# Mutating a minibinder against HlyU

The target is the transcriptional activator HlyU.

Target sequence: MALGKLFGRLFGSSSSGTDKAPSPPDRSQAVEYKGFTIIPAPRPHGSQYLTAALIEKELAGETRTHDLIRADTHASADDAKAFAIQKARQVIDEQGDRLFSAG

Starting binder sequence: QPMSEEDKRLELQLLDRYERVQAELTRVVKAAGGKMTEEYNRRVDRIIRENQEIIRQMRALMAKYYPGLQ

Backbone model:
Amino acid sequence: MALGKLFGRLFGSSSSGTDKAPSPPDRSQAVEYKGFTIIPAPRPHGSQYLTAALIEKELAGETRTHDLIRADTHASADDAKAFAIQKARQVIDEQGDRLFSAG
Amino acid sequence: QPMSEEDKRLELQLLDRYERVQAELTRVVKAAGGKMTEEYNRRVDRIIRENQEIIRQMRALMAKYYPGLQ
Repeated sequence: MALGKLFGRLFGSSSSGTDKAPSPPDRSQAVEYKGFTIIPAPRPHGSQYLTAALIEKELAGETRTHDLIRADTHASADDAKAFAIQKARQVIDEQGDRLFSAG
Repeated sequence: QPMSEEDKRLELQLLDRYERVQAELTRVVKAAGGKMTEEYNRRVDRIIRENQEIIRQMRALMAKYYPGLQ
């Protein structure tokens, strides 16, 4: 669980970008993973983008949702989207349906 | 080379700090409700800087034990 796990959580791609208003979640770029829908939604902050995504799943006829937000920043919205999808998959692998119980 | 006990403790500490930083960011963003006040921006900036410092320390630890990964 040591350096490899930590390393895999923290290192990803990055590039430059500009300051922009928050974007709504982009469902056209949604990714399906283990029955979850991952919808990238990078959040502008200064000249960078915070890692963010909406994670959804249909459970018992209801759509459950979870906001994934990380302090990792990226210079472009595209890099932030890619990183958010990678992180969402990791969280889904670790927590499964329990990610909806935490709120 | 095998990881020293001191460095193993540091790794666990950095993992714990990293998760706490993400939890704090989530609380700050949710409490703001889309309002990006000066207070909000200062708090998020501080959180980002703490996250960057954690990553710097993690990179230093990785470089010590995996020198080809710089």

All structures and binding effects here are computed, not measured, and may be mistaken.

## The binder's two helices

The first variant is I48E. In the binder's second helix, Ile48 packs against the target's His45, Leu50 and Thr73. The mutation is predicted to impair binding severely, and the starting design remains the parent sequence. No reliable pose emerges, probably because a carboxylate is costly to bury where a hydrophobic side chain fitted.

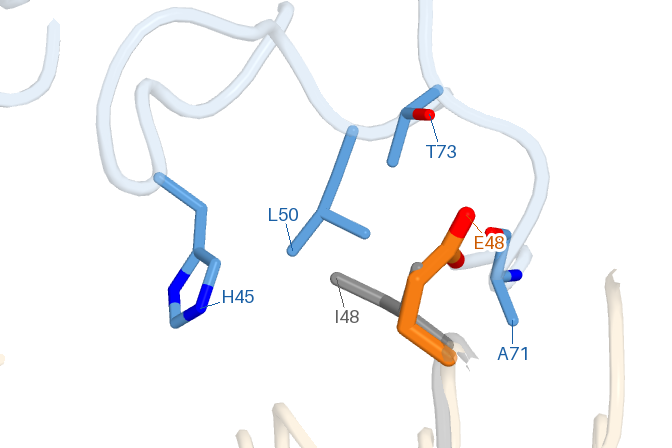
I48E laid onto the parent's pose near target His45, Leu50 and Thr73, with the old side chain gray, the new one orange and target residues blue. The close-ups each come from a single predicted structure, whose polar contacts are dashed; only those that persist from model to model count as bonds in the text.

Y18D replaces a first-helix tyrosine that packs on target Leu10 and hydrogen-bonds to target Asp72. This variant ranks higher and becomes the parent sequence. Asp18 only grazes target Arg70, while binder Lys30 gains contact with target Asp67. A small acid may suit the nearby target arginines better than a bulky ring does.

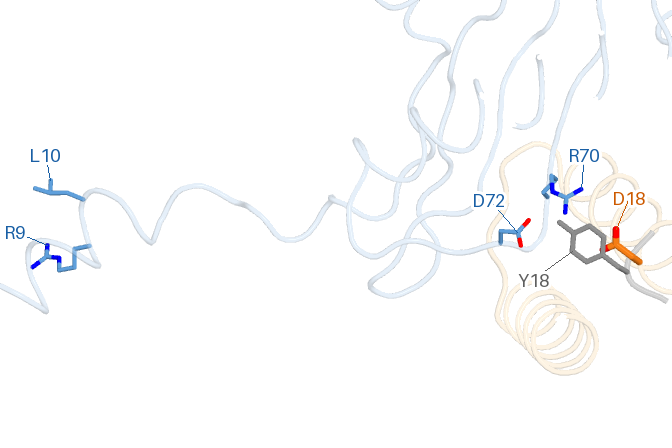
Y18D with target Arg9, Leu10, Arg70 and Asp72.

Q22M+K30H+D45L alters three polar residues. Gln22 lies against target Arg70 and hydrogen-bonds to the backbone of target Ala71, Lys30 forms a salt bridge with target Asp67, and Asp45 hydrogen-bonds to target His45. The combination is computed to be highly unfavorable and is dropped. Its placement is uncertain; the loss of polar pairings is a plausible cause, though no single mutation can be blamed.

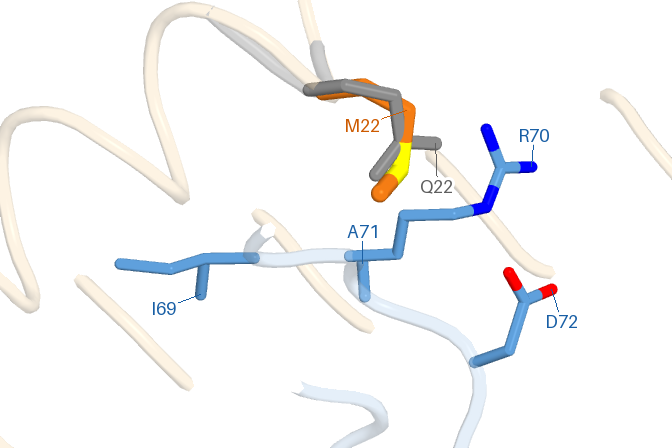
Q22M laid onto the parent's pose beside target Ile69, Arg70, Ala71 and Asp72.

## The end of the second helix

M62L changes a methionine that touched target Leu3 and Phe7 in the starting design but has no stable partner in the current parent. It is predicted to be neutral and is not kept. Leu62 also lacks lasting contacts, which may explain the indifference.

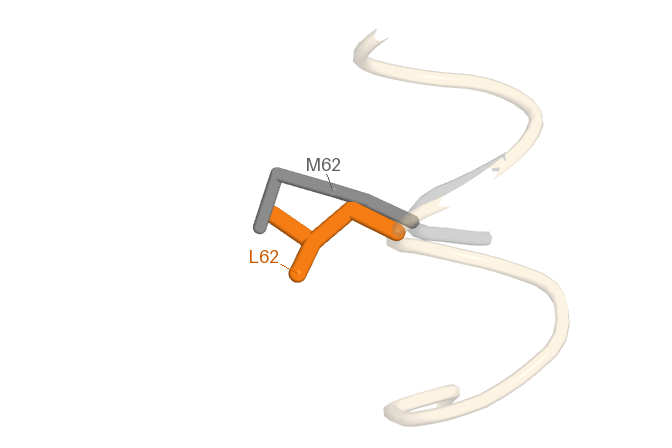
M62L, with no target residue close enough to draw.

Next door, A63G removes the methyl group of an alanine that makes no consistent target contact. The ranking is essentially unchanged, so Ala63 stays. Gly63 is likewise uninvolved, and glycine's usual cost to a helix does not show.

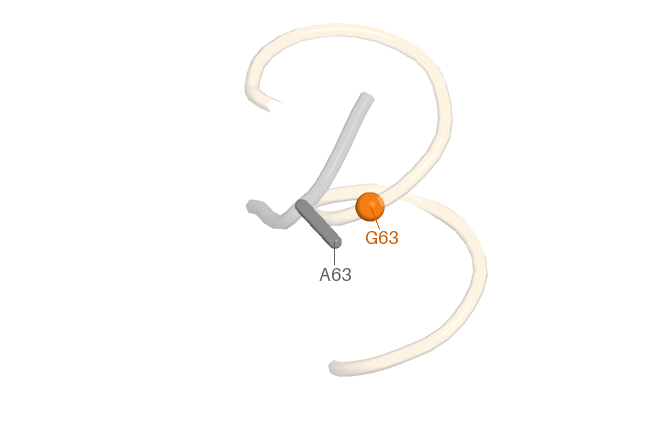
A63G, with no target residue within drawing range.

## Around the target's strands

Q22Y changes only the glutamine that contacts target Arg70 and the Ala71 backbone. It is predicted to be strongly deleterious and is discarded. Tyr22 packs on target Ile69 and Arg70, but the hydrogen bond disappears, the binder shifts, and its Lys30 separates from target Asp67. The ring apparently cannot reproduce the reach and bonding geometry of the amide.

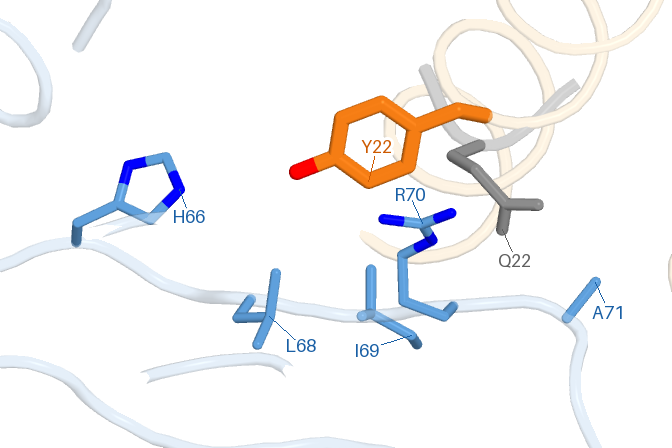
Q22Y among target residues including Ile69, Arg70 and Ala71.

In the binder's connecting loop, M36L replaces a methionine resting on target Pro22. The variant ranks about level with the parent, which is retained. Leu36 just brushes Pro22, suggesting that close packing here matters little. Farther away, binder Glu11 gains contacts with target Ala2 and Leu3, and binder Leu69 with target Phe11, without any computed benefit.

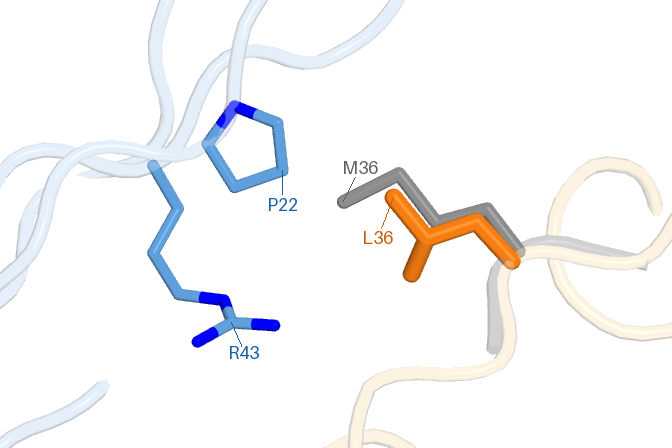
M36L near target Pro22 and Arg43, with the old binder laid onto the new pose.

Q22S+I47P+I48M combines changes at Gln22, the partner of target Arg70 and Ala71; Ile47, which skims Ala71; and Ile48, which sits against target His45, Leu50 and Thr73. It ranks far lower and is set aside. The model cannot settle on a bound arrangement. Serine may be too short, proline may disrupt the helix, and methionine may fit poorly, but these effects cannot be separated.

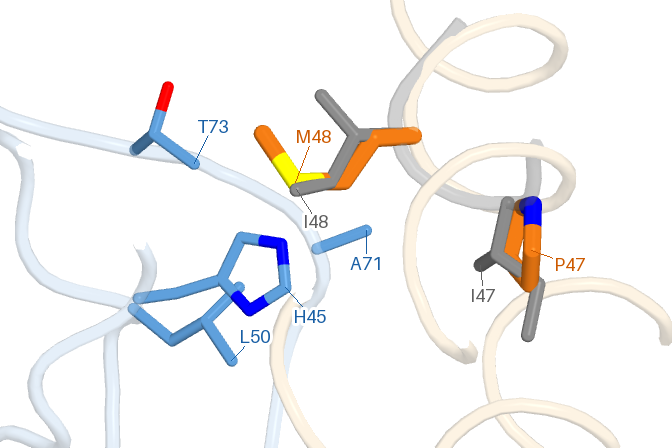
I48M and I47P laid onto the parent's pose near target His45, Leu50, Ala71 and Thr73.

K30E+Y40S+D45Y affects Lys30, paired with target Asp67, along with Tyr40, which lightly touches target His45, and Asp45, which hydrogen-bonds to it. The mutations are predicted to impair binding greatly and are not adopted. No trustworthy complex results. Glu30 could repel Asp67, and the changes around His45 could also contribute.

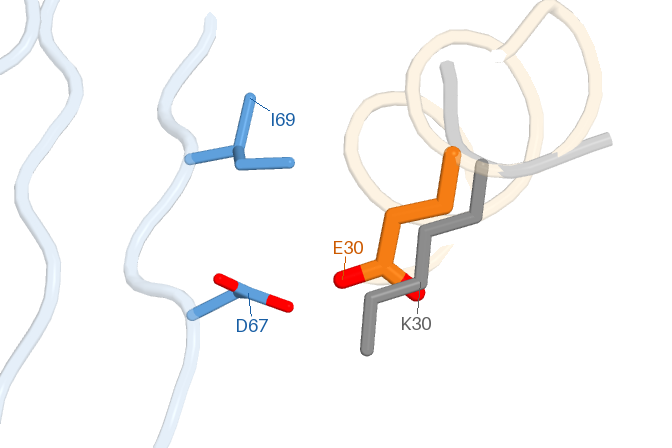
K30E laid onto the parent's pose beside target Asp67 and Ile69.

V29Q+V44N+D45S replaces Val29, which packs on target Arg43 and Ile69, and two residues that meet target His45, Val44 by packing and Asp45 by a hydrogen bond. This set is computed to be very unfavorable, leaving the parent in place. The binding mode is again unresolved, perhaps because polar amides replace two compact hydrophobic contacts.

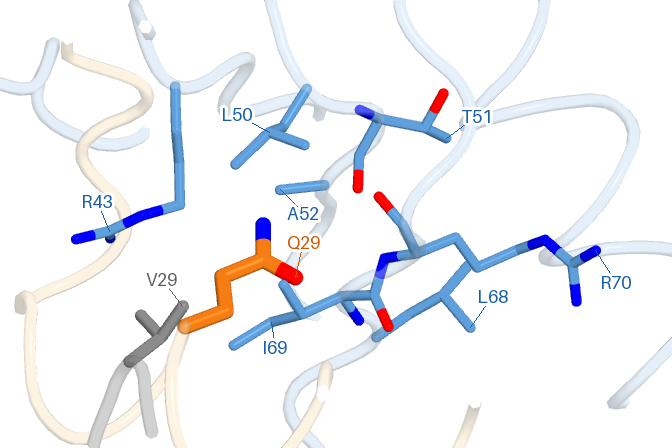
V29Q laid onto the parent's pose among target residues including Arg43, Leu50 and Ile69.

D18Y+V44I+E50L restores tyrosine in place of Asp18, which grazes target Arg70. It also enlarges Val44, beside target His45, and replaces Glu50, which has no regular partner. The variant ranks lower and is rejected. Tyr18 regains target Leu10 and Asp72, Ile44 still meets His45, and Leu50 stays unengaged. However, binder Val29 loses target Arg43 and binder Lys30 loses target Asp67. This agrees with the earlier preference for Asp18, although the other mutations may share responsibility.

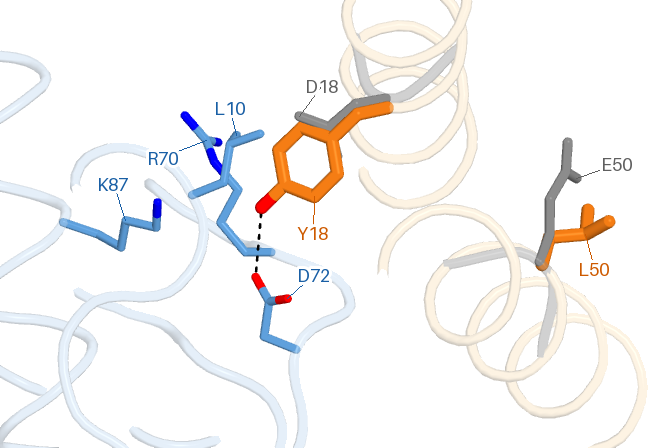
D18Y and E50L with target Leu10, Arg70, Asp72 and Lys87, the old binder laid onto the new pose.

## Around the target's N-terminal helix

M3V+I55Q+L69F changes Met3 and Leu69, terminal-loop residues without persistent contacts in the parent, and Ile55, which brushes target Asp72. It is predicted to improve binding markedly and becomes the new parent sequence. Val3 packs on target Ala2 and Leu3, Phe69 covers target Leu10 and Phe11, and Gln55 lightly touches target Leu10, Arg70 and Asp72. Binder Glu11 gains packing on target Leu3 and hydrogen bonds to the backbone of target Lys5 and Leu6. Better enclosure of this hydrophobic helix is a likely explanation, but the credit belongs to the set.

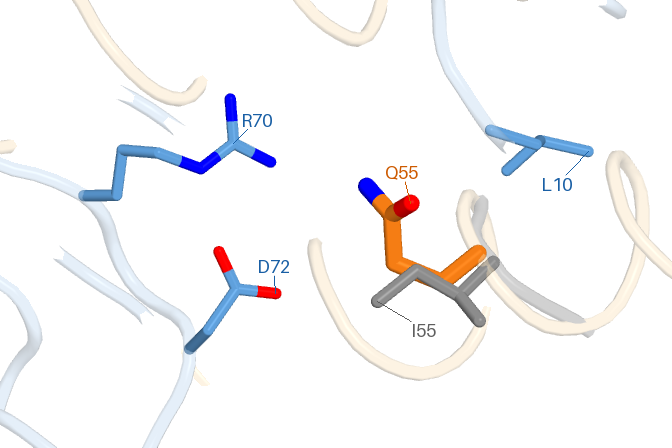
I55Q near target Leu10, Arg70 and Asp72, with the old binder laid onto the new pose.

L15I alters a leucine lying against target Lys5, Leu6 and Arg9. Its predicted effect is neutral, and Leu15 is kept. Ile15 loses Leu6 but holds the other contacts, so a similarly sized hydrophobic residue seems sufficient.

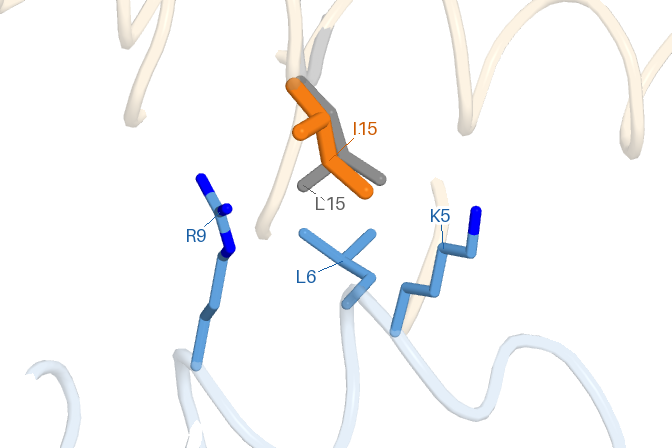
L15I with target Lys5, Leu6 and Arg9.

D45S+P67R+F69V changes Asp45, bonded to target His45; Pro67, which has no stable contact; and Phe69, packed on target Leu10 and Phe11. The combination is predicted to be deleterious and is not carried forward. Ser45 preserves the hydrogen bond, while neither Arg67 nor Val69 engages the target steadily. The pose moves, binder Val3 loses target Ala2 and Leu3, and binder Glu11 no longer packs on Leu3. Valine may be too small to replace the ring, though that mutation is not isolated.

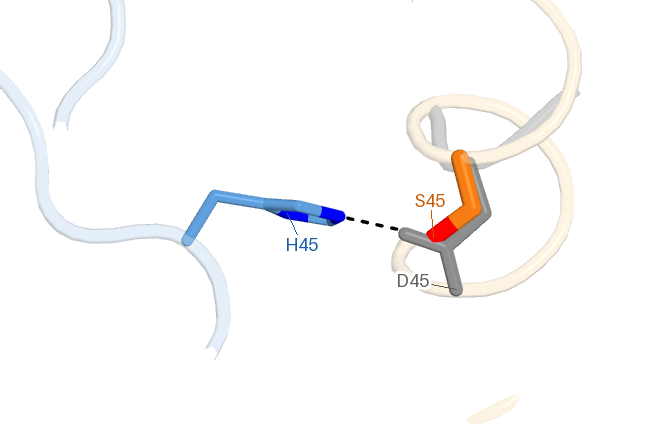
D45S beside target His45, with the old binder laid onto the new pose.

V3F+D18W+G68Q replaces Val3, on target Ala2 and Leu3; Asp18, which now forms salt bridges with target Arg9 and Arg70; and the unengaged Gly68. It ranks below the parent, which stands. Phe3 meets target Met1 and Leu3, Trp18 spreads over target Leu6, Arg9, Leu10 and Arg70, and Gln68 finds no partner. Binder Gln55 gains contacts with target Leu10 and Asp72, while binder Glu11 trades its backbone bonds with target Lys5 and Leu6 for one with Gly4. The added packing may not repay the lost salt bridges and altered hydrogen bonds.

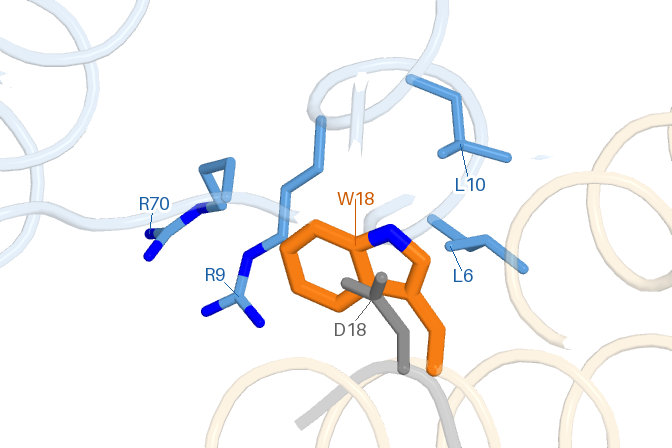
D18W with target Leu6, Arg9, Leu10 and Arg70.

V44I+D45S+M62S changes Val44 and Asp45, both against target His45, and Met62, which in this parent packs on target Leu3, Leu6, Phe7 and Leu10. The result is computed to be strongly unfavorable and is dropped. Ile44 and Ser45 maintain their contacts, but Ser62 holds none. The binder shifts, and its Val3 and Glu11 stop packing on target Leu3. Lost hydrophobic bulk at position 62 is a likely contributor; the neutral M62L kept that bulk and was made when the position was unengaged.

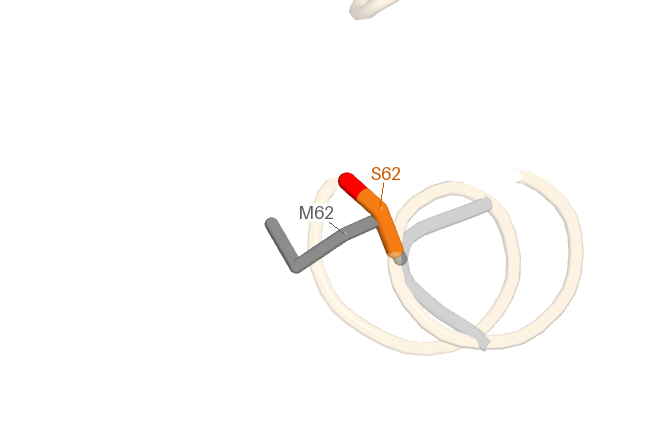
M62S with the old binder laid onto the new pose and no target residue near enough to draw.

## What the target wants from a binder

The best design carries M3V+Y18D+I55Q+L69F. It ranks far above the start and has a confidently predicted interface.

Final binder sequence: QPVSEEDKRLELQLLDRDERVQAELTRVVKAAGGKMTEEYNRRVDRIIRENQEIQRQMRALMAKYYPGFQ

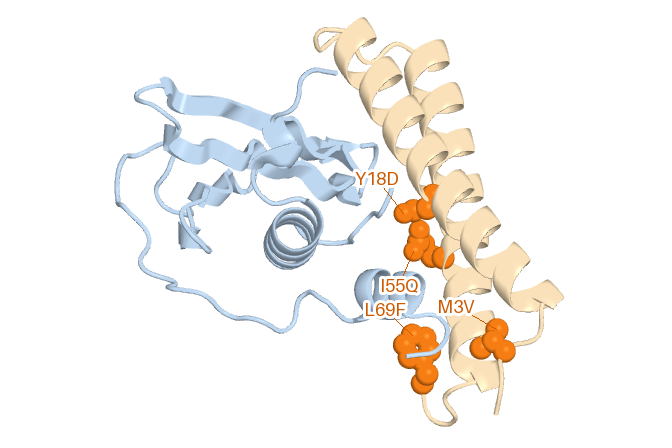
The final complex, with the target pale blue, the binder pale orange and side chains that differ from the start as orange spheres.

The predictions favor hydrophobic coverage of the target's Leu3, Leu6, Phe7, Leu10 and Phe11, supplied by binder Val3, Leu15, Met58, Leu61, Met62, Tyr65 and Phe69, with binder Glu11 bonding to that helix's backbone. Along the target's strands, they favor aliphatic residues at binder positions 25, 29, 44 and especially 48.

The preferred polar contacts are binder Asp18 with target Arg9 and Arg70, binder Gln22 and Asn51 with the target's Ala71 backbone, and binder Lys30 with target Asp67. Binder Asp45 bonds to target His45, and every variant changing it ranks lower, though always alongside other mutations.

Conservative changes at binder positions 15 and 36 appear tolerated, as does glycine at 63. The predictions argue against glutamate at 48, tyrosine at 22 and large aromatics at 18. Less certainly, because the evidence comes from combined mutations, they discourage reversing the charge at 30, making 29 and 44 polar, and shrinking 62 or 69 to a small side chain.